The target is an IDEAL domain-containing protein from Bacillaceae, possibly one domain of it: MDVNGKIIQGEFDRINDEFVLNQVKHFTTQSTLNKDQMDSIYDYLMNHKDEEDGQILTLNEQMLVRLSQEESSQFIEDLNQIRDLYE

The starting binder is an antibody Fv: VH: QVQLVQSGAEVKKPGSSVKVSCKASGYTSNILLYSWVRQAPGQGLEYLGIIFPIQGRTNYNEKFKGRVTITADKSTSTAYMELSSLRSEDTAVYYCARIFVRSKESGTGDVVWGQGTMVTVSS VL: DVVMTQSPLSLPVTLGQPASISCRSSQSLVDPEGVTLLYWFQQRPGQSPRRLIYEVSNRASGVPDRFSGSGSGTDFTLKISRVEAEDVGVYYCMQSLRLPLTFGQGTKLEIK

The two are predicted to dock like this:
């Protein structure tokens, strides 16, 4: 099942109960996330949502991606929709 | 403007450790990263590692992984680099640098360097 | 790792003449948002590196307009339109697209 959020894009695999994250903003990635990993990302973003300058993510441990405060909020919204797909 | 002030010069014996501090003053943002770079006498610049102060994450040059530890204290706006098991080849000037992670809206893509800390490793 | 290669490594120049330094990266430095993360630093004798050019062509504050940067993708150039005595030092290119941060070998500019 394709998921096209405001900040992230990917596919939910109902057979394996996993989300394949393919894109953050304009940055391509390939990360398979089970529920625990998804919840960890969500908790991280929620714990830092009030940072006025936003947040910095490292994709594939190499690529630096800045999220504004607004982009972080949109990321959280996208994750909320996906979290409901897990069993 | 951001300024970076490093701790003073150190003379160390082989096998010991050194810890260099880097204090930021002026505007400090959570999108600013501390990087550590060294320069041996007559040589070029060599990346040691970087810390993301808010996230607490680090990235190390594989050449130094296991000997270098980078930490940050957000309350004092200070980063630290510790290098253990020192050898004579570690004699160098050690620089900290602040890196702005750019977004289109902010427009900043600058790097600010500290004054450097000379570390001499000799018997 | 992204390899940064500078040429020449030694650049003797007559005062008042132009100078040109090349930097090549082993992969494109353009990020998915269209920004090219290539930087130039100047290191005068006995000093720390200082900001010269950011994102290919933008001069840092306080840098004279005789310095200019250009290039795209993997090939970049730093130019000095008329070399002055104070321009003596070593010039480094750096990329910040991917960790680890990597530098060119440096180009030593000297007055002949």
């Amino acid at each position: 099942m394709d998921v096209n959020g405001k900040i992230i894009q990917g596919e939910f695999d109902r057979i394996n109960d996993e989300f394949v994250l393919n894109q953050v903003k304009h940055f391509t990635t390939q990360s398979t996330l089970n529920k625990d990993q998804m919840d960890s990302i969500y908790d991280y973003l929620m714990n830092h949502k009030d940072e006025e300058d936003g947040q910095i993510l490292t994709l594939n441990e190499q690529m630096l991606v800045r999220l504004s405060q607004e982009e972080s909020s949109q990321f959280i919204e996208d994750l909320n929709q996906i979290r409901d797909l897990y069993e | 403007q951001v300024q970076l002030v490093q701790s003073g010069a150190e003379v160390k014996k082989p096998g010991s450790s050194v810890k260099v501090s880097c204090k930021a003053s002026g505007y400090t943002s959570n999108i600013l990263l501390y990087s550590w770079v060294r320069q041996a006498p007559g040589q070029g610049l060599e990346y040691l590692g970087i810390i993301f102060p808010i996230q607490g994450r680090t990235n190390y040059n594989e050449k130094f992984k296991g000997r270098v530890t980078i930490t940050a204290d957000k309350s004092t706006s200070t980063a630290y680099m510790e290098l253990s098991s020192l050898r004579s080849e570690d004699t160098a000037v050690y620089y900290c640098a602040r890196i702005f992670v750019r977004s289109k809206e902010s427009g900043t893509g600058d790097v600010v360097w500290g004054q450097g800390t000379m570390v001499t490793v000799s018997s | 790792d992204v390899v940064m290669t500078q040429s020449p490594l030694s650049l003797p120049v007559t005062l008042g003449q132009p100078a040109s330094i090349s930097c090549r990266s082993s992969q494109s430095l353009v990020d998915p948002e269209g920004v090219t993360l290539l930087y130039w630093f100047q290191q005068r004798p006995g000093q720390s590196p200082r900001r010269l050019i950011y994102e290919v062509s933008n001069r840092a504050s306080g840098v004279p307009d005789r310095f200019s940067g250009s290039g795209s993708g993997t090939d970049f150039t730093l130019k000095i339109s008329r070399v002055e005595a104070e321009d003596v030092g070593v010039y480094y290119c750096m990329q910040s697209l991917r960790l680890p941060l990597t530098f060119g070998q440096g180009t030593k500019l000297e007055i002949k």

Binder residues carry the prefix H: for the heavy chain or L: for the light chain, and target residues have none. Numbering runs sequentially along each chain, not by an antibody scheme.

The site centres on target strands bearing I56, L57, T58, Q62 and L64, flanked by a helix with Y44 and H48 and by loops at K25–F27 and E51–D53. At the start, the heavy chain covers Y44, I56 and L64, while the light chain meets K25–F27, Q62 and L64. All structures, and all verdicts on whether binding rises, falls or holds, are computed rather than measured.

## Step 1: CDR-H2 and CDR-L3

What does H:I54→N/L:L99→G do to the starting design?

Result: The variant is expected to be a much weaker binder. L:L99 had packed against Q62 and L64 and hydrogen-bonded to Q62 through its backbone, while H:I54 only grazed H48. Glycine removes the packing side chain and may loosen the loop, but the variant cannot be placed reliably, and neither substitution can be blamed alone.

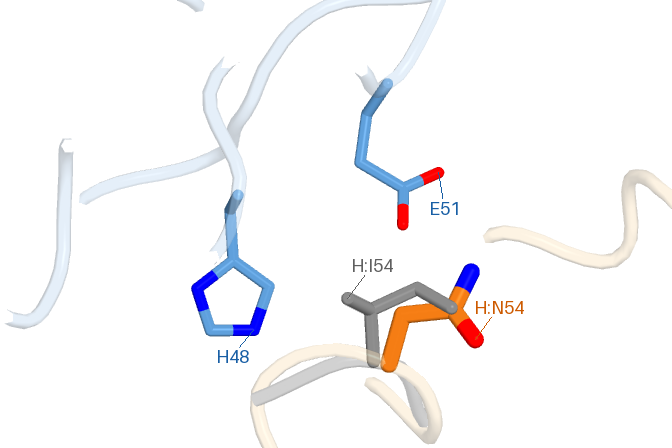
H:I54→N laid onto the earlier pose near H48 and E51, with the old side chain gray, the new one orange and target residues blue. In every panel, a dashed line is a polar contact in that particular model; only those that persist from model to model count as bonds in the text.

## Step 2: CDR-H1, CDR-L1 and CDR-L3

How does H:L33→M/L:P32→I/L:L99→H compare with the start?

Result: It is expected to hurt badly. H:L33 had rested on I56, L:P32 on H26 and F27, and L:L99 on Q62 and L64. No dependable pose emerges to show which disturbance matters.

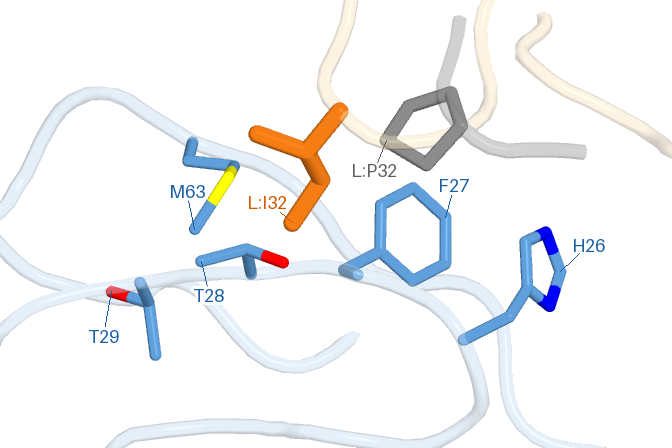
L:P32→I with target H26, F27, T28, T29 and M63.

## Step 3: CDR-H1 and CDR-L3

What follows from H:Y27→M/L:R98→D/L:L99→H?

Result: A far weaker binder is expected, so the start remains the running best. H:Y27 had only brushed D53, whereas L:R98 and L:L99 both hydrogen-bonded to Q62. Reversing one charge and making its neighbour polar may upset this pairing, though the new pose is too uncertain to tell.

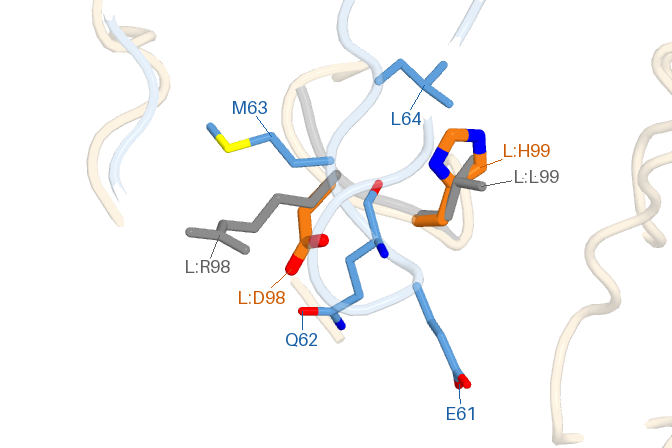
L:R98→D/L:L99→H laid onto the earlier pose beside E61, Q62, M63 and L64.

## Step 4: CDR-H1 and CDR-L1

Does H:L32→R/L:L37→Q help or hurt?

Result: The pair is expected to help, and it is carried forward as the running best. Neither leucine had a lasting target contact. Now H:R32 just reaches Y44, H48 and E51, and L:Q37 just reaches R66. L:R98 also gains packing on M63, although L:L99 loses a hydrogen bond to Q62. Polar side chains plausibly suit these charged edges, but their separate shares are unknown.

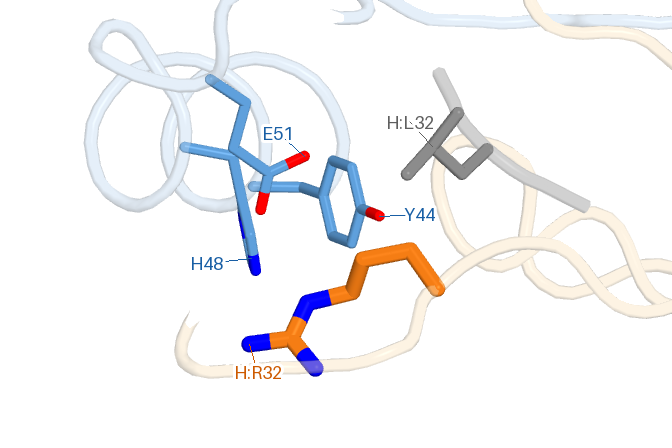
H:L32→R near Y44, H48 and E51, with the old binder laid onto the new pose.

## Step 5: CDR-H1 and CDR-H2

How does the running best respond to H:L33→Y/H:Q55→D?

Result: The variant is expected to be a weaker binder. Tyrosine keeps the contact with I56. In the running best, H:Q55 lies against L57 and T58 and hydrogen-bonds to the T58 backbone, whereas aspartate, perhaps too short, holds no stable contact. H:F52 also leaves L57, and a new hydrogen bond from H:S29 to E51 apparently does not compensate.

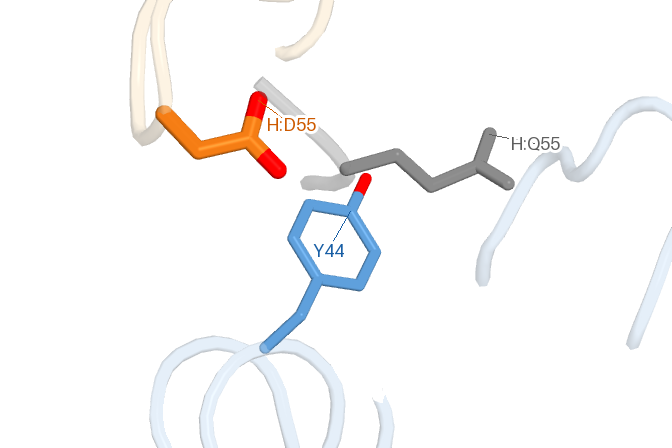
H:Q55→D near Y44, with the old binder laid onto the new pose.

## Step 6: CDR-H1 and CDR-H3

What is the effect of H:R32→N/H:L33→A/H:R102→E?

Result: Together they are expected to hurt. Alanine no longer reaches I56, although H:N32 now packs there. H:R102 had lain against R66, while glutamate only skims D53, a like charge. H:N30 gains a hydrogen bond to E51, but CDR-H2 loses packing on L57 and I41. Either reduced packing or the added acid could contribute.

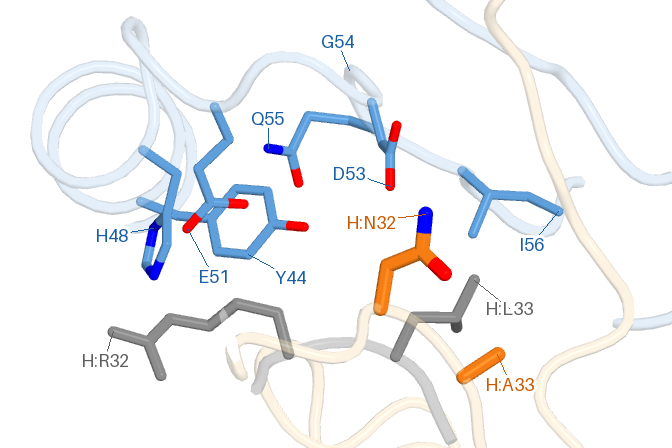
H:R32→N/H:L33→A with target Y44, H48, E51 and D53–I56.

## Step 7: CDR-H2

What happens with H:Q55→F alone?

Result: A weaker binder is expected. The ring settles on helix residues S40 and I41, giving up L57 and T58, and H:F52 also loses L57. Phenylalanine's side chain cannot hydrogen-bond to the T58 backbone, and its new packing seems a poor trade.

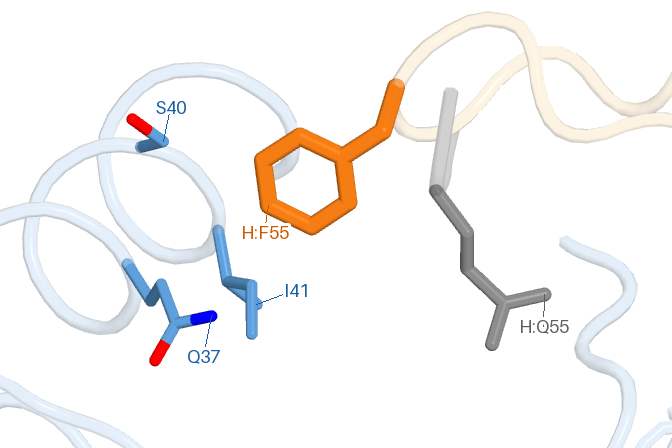
H:Q55→F near Q37, S40 and I41, with the old binder laid onto the new pose.

## Step 8: CDR-H2, CDR-L1 and CDR-L3

How does H:N59→K/L:P32→W/L:L99→Y fare?

Result: It is expected to be a much weaker binder. H:N59 had been at the fringe of E61, while L:P32 sat against H26, F27 and M63, and L:L99 against Q62 and L64. Large rings may crowd those light-chain positions, but there is no trustworthy pose to confirm this.

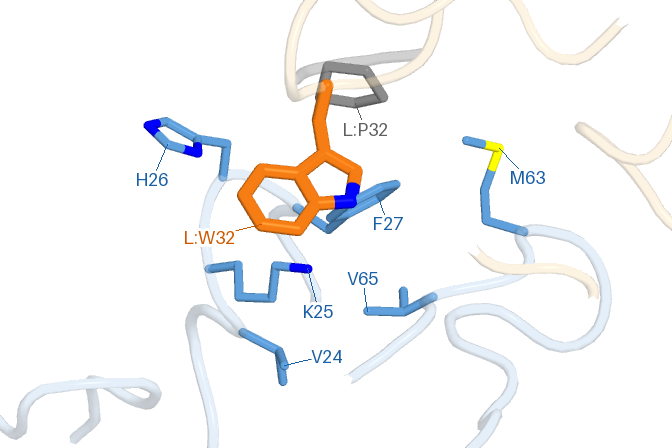
L:P32→W laid onto the earlier pose among V24–F27, M63 and V65.

## Step 9: CDR-H1, CDR-H2 and CDR-L1

Where does H:R32→N/H:Q55→E/L:E33→D leave the design?

Result: Binding is expected to stay about level, and the running best is retained. L:D33 keeps the salt bridge to K25, adds hydrogen bonding to H26 and no longer sits close to the like-charged E71. H:N32 bonds to the G54 backbone, and H:E55 lies on Y44 instead of L57 and T58. The pose shifts, taking H:F52 off I56, L57 and L64, so gains and losses may cancel.

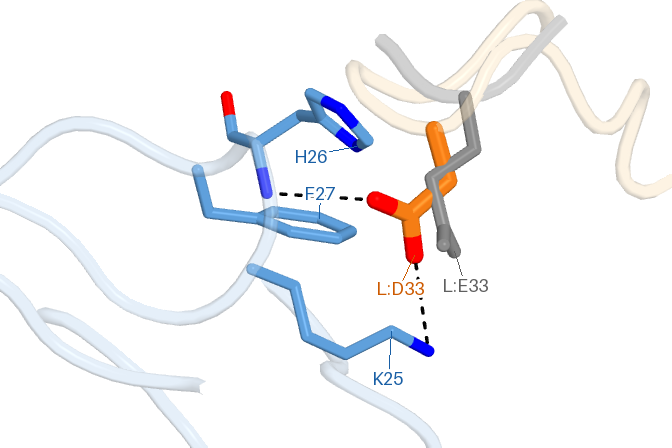
L:E33→D with target K25, H26 and F27.

## Step 10: CDR-L3

What does L:L101→K do?

Result: This single substitution is expected to hurt greatly. The leucine made only glancing contact with L64, and the variant has no reliable pose. So slight a contact does not explain the loss, though a charge may be costly beside this hydrophobic patch or may disturb the loop.

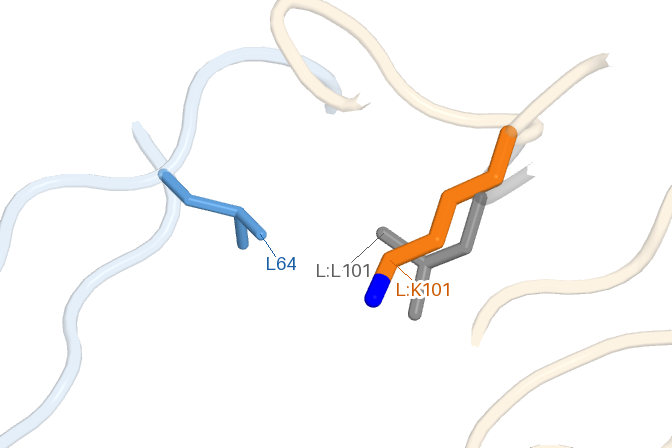
L:L101→K beside target L64.

## Step 11: CDR-H3

Does H:R98→G change the predicted binding?

Result: Yes, it is expected to give a weaker binder. Arginine had formed a salt bridge with D53, and glycine offers no lasting contact. The pose shifts, with CDR-H1 gaining contacts along target D53–Q55 as H:F52 leaves L57 and L64. The arginine may supply both charge pairing and support for the loop.

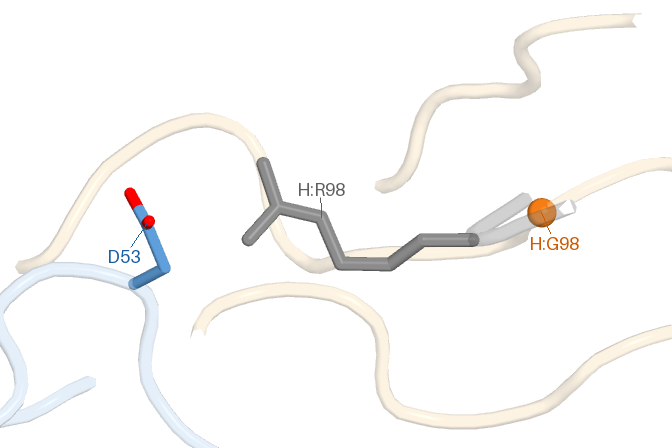
H:R98→G beside target D53.

## Step 12: CDR-L1

What comes of L:D31→Y?

Result: The design is expected to be a far weaker binder. Aspartate had packed against F27, and the tyrosine variant cannot be positioned with confidence. The site may lack room for a ring, or aspartate may help shape CDR-L1.

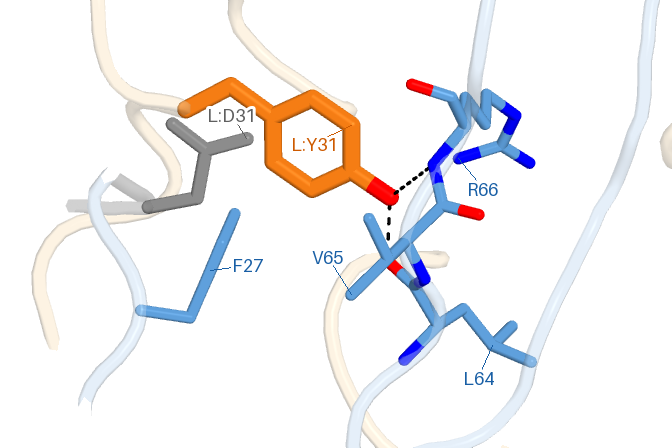
L:D31→Y with target F27, L64, V65 and R66.

## Step 13: CDR-L1 and CDR-L3

How does L:D31→I/L:L99→S compare with the running best?

Result: It is expected to hurt severely, and its pose is unresolved. Isoleucine puts a branched, nonpolar group where aspartate met F27, while serine removes most of the side chain that covered Q62 and L64. Either could be responsible.

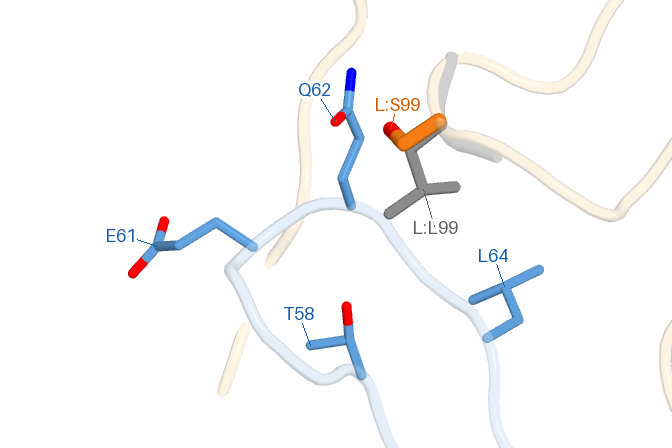
L:L99→S laid onto the earlier pose near T58, E61, Q62 and L64.

## Step 14: CDR-H1

What is the effect of H:L33→T?

Result: The variant is expected to be a stronger binder and becomes the running best. Threonine packs on I56, as leucine did. Nearby, H:N30 gains a hydrogen bond to E51 and H:I54 gains packing on target Q55, while H:V101 leaves D53. A compact side chain that still reaches I56 may let its neighbours settle better.

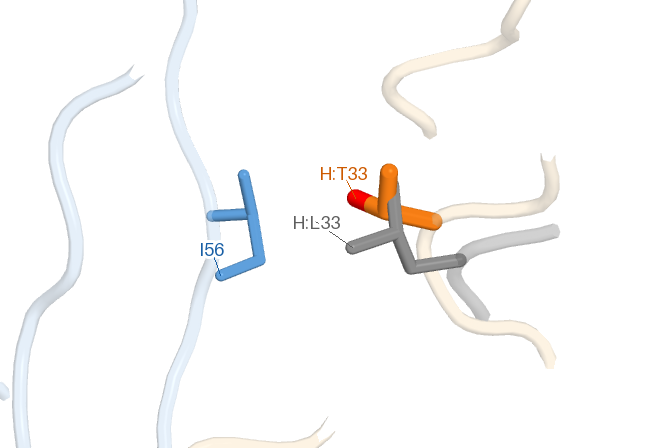
H:L33→T beside target I56.

## Step 15: CDR-H2, CDR-H3 and CDR-L3

What happens with H:R57→K/H:D110→G/L:R98→Q?

Result: The set is expected to help and is carried forward. H:K57 packs against T58, which arginine only grazed. L:Q98 rests on Q62, without arginine's hydrogen bond or its M63 contact. Neither H:D110 nor H:G110 holds a target contact, yet H:F100 gains packing on I56 and L64 as H:I99 leaves I56, perhaps because glycine lets CDR-H3 rearrange. No single substitution can take the credit.

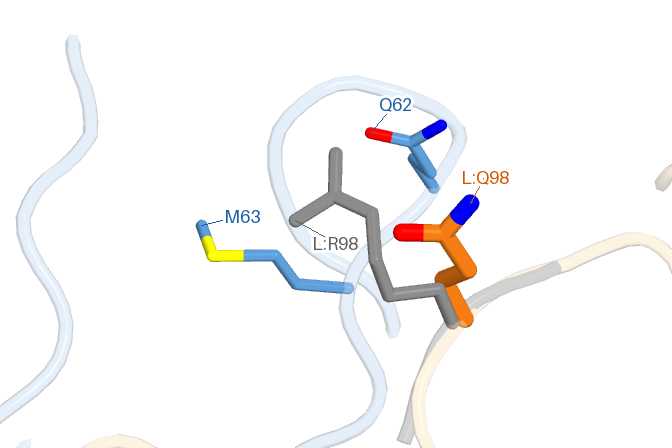
L:R98→Q with target Q62 and M63.

## The overall best

The best design comes from step 15 and is expected to be a much stronger binder than the start. It carries H:L32→R/H:L33→T/H:R57→K/H:D110→G/L:L37→Q/L:R98→Q, and its interface is predicted with confidence.

Its sequence is: VH: QVQLVQSGAEVKKPGSSVKVSCKASGYTSNIRTYSWVRQAPGQGLEYLGIIFPIQGKTNYNEKFKGRVTITADKSTSTAYMELSSLRSEDTAVYYCARIFVRSKESGTGGVVWGQGTMVTVSS VL: DVVMTQSPLSLPVTLGQPASISCRSSQSLVDPEGVTQLYWFQQRPGQSPRRLIYEVSNRASGVPDRFSGSGSGTDFTLKISRVEAEDVGVYYCMQSLQLPLTFGQGTKLEIK

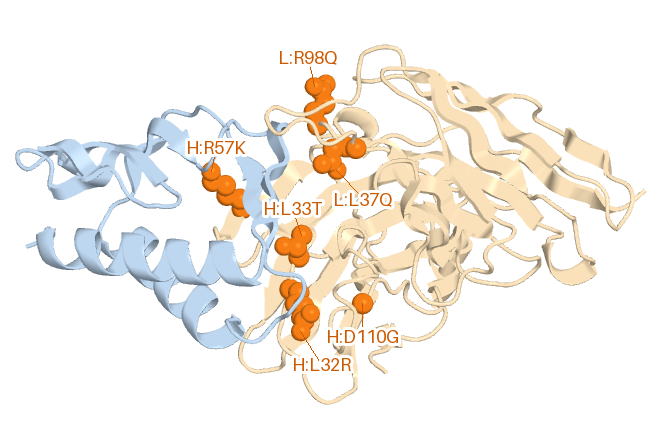
The whole final complex, with the target pale blue, the binder pale orange and side chains that differ from the start as orange spheres.

## What this target wants

The predictions favor hydrophobic cover for the strands around I56 and L64, supplied by H:F52, H:F100 and L:L99, with the compact H:T33 beside them. H:I54 spans the helix and strand, touching I41, Y44, L45 and L57. Hydrogen bonds join H:Q55 to the T58 backbone, and the backbones of L:L99 and H:F100 to Q62 and R66 respectively.

At the edges, the favored design pairs H:R32 with E51 and an acid, L:E33, with K25. It keeps the small L:D31 and L:P32 against F27, and retains H:R98.

The clearest things to avoid, each predicted to hurt on its own, are tyrosine at L:31, lysine at L:101, phenylalanine at H:55 and glycine at H:98. The predictions also favor keeping L:L99: every variant replacing it is expected to be much weaker, although each carries other substitutions too.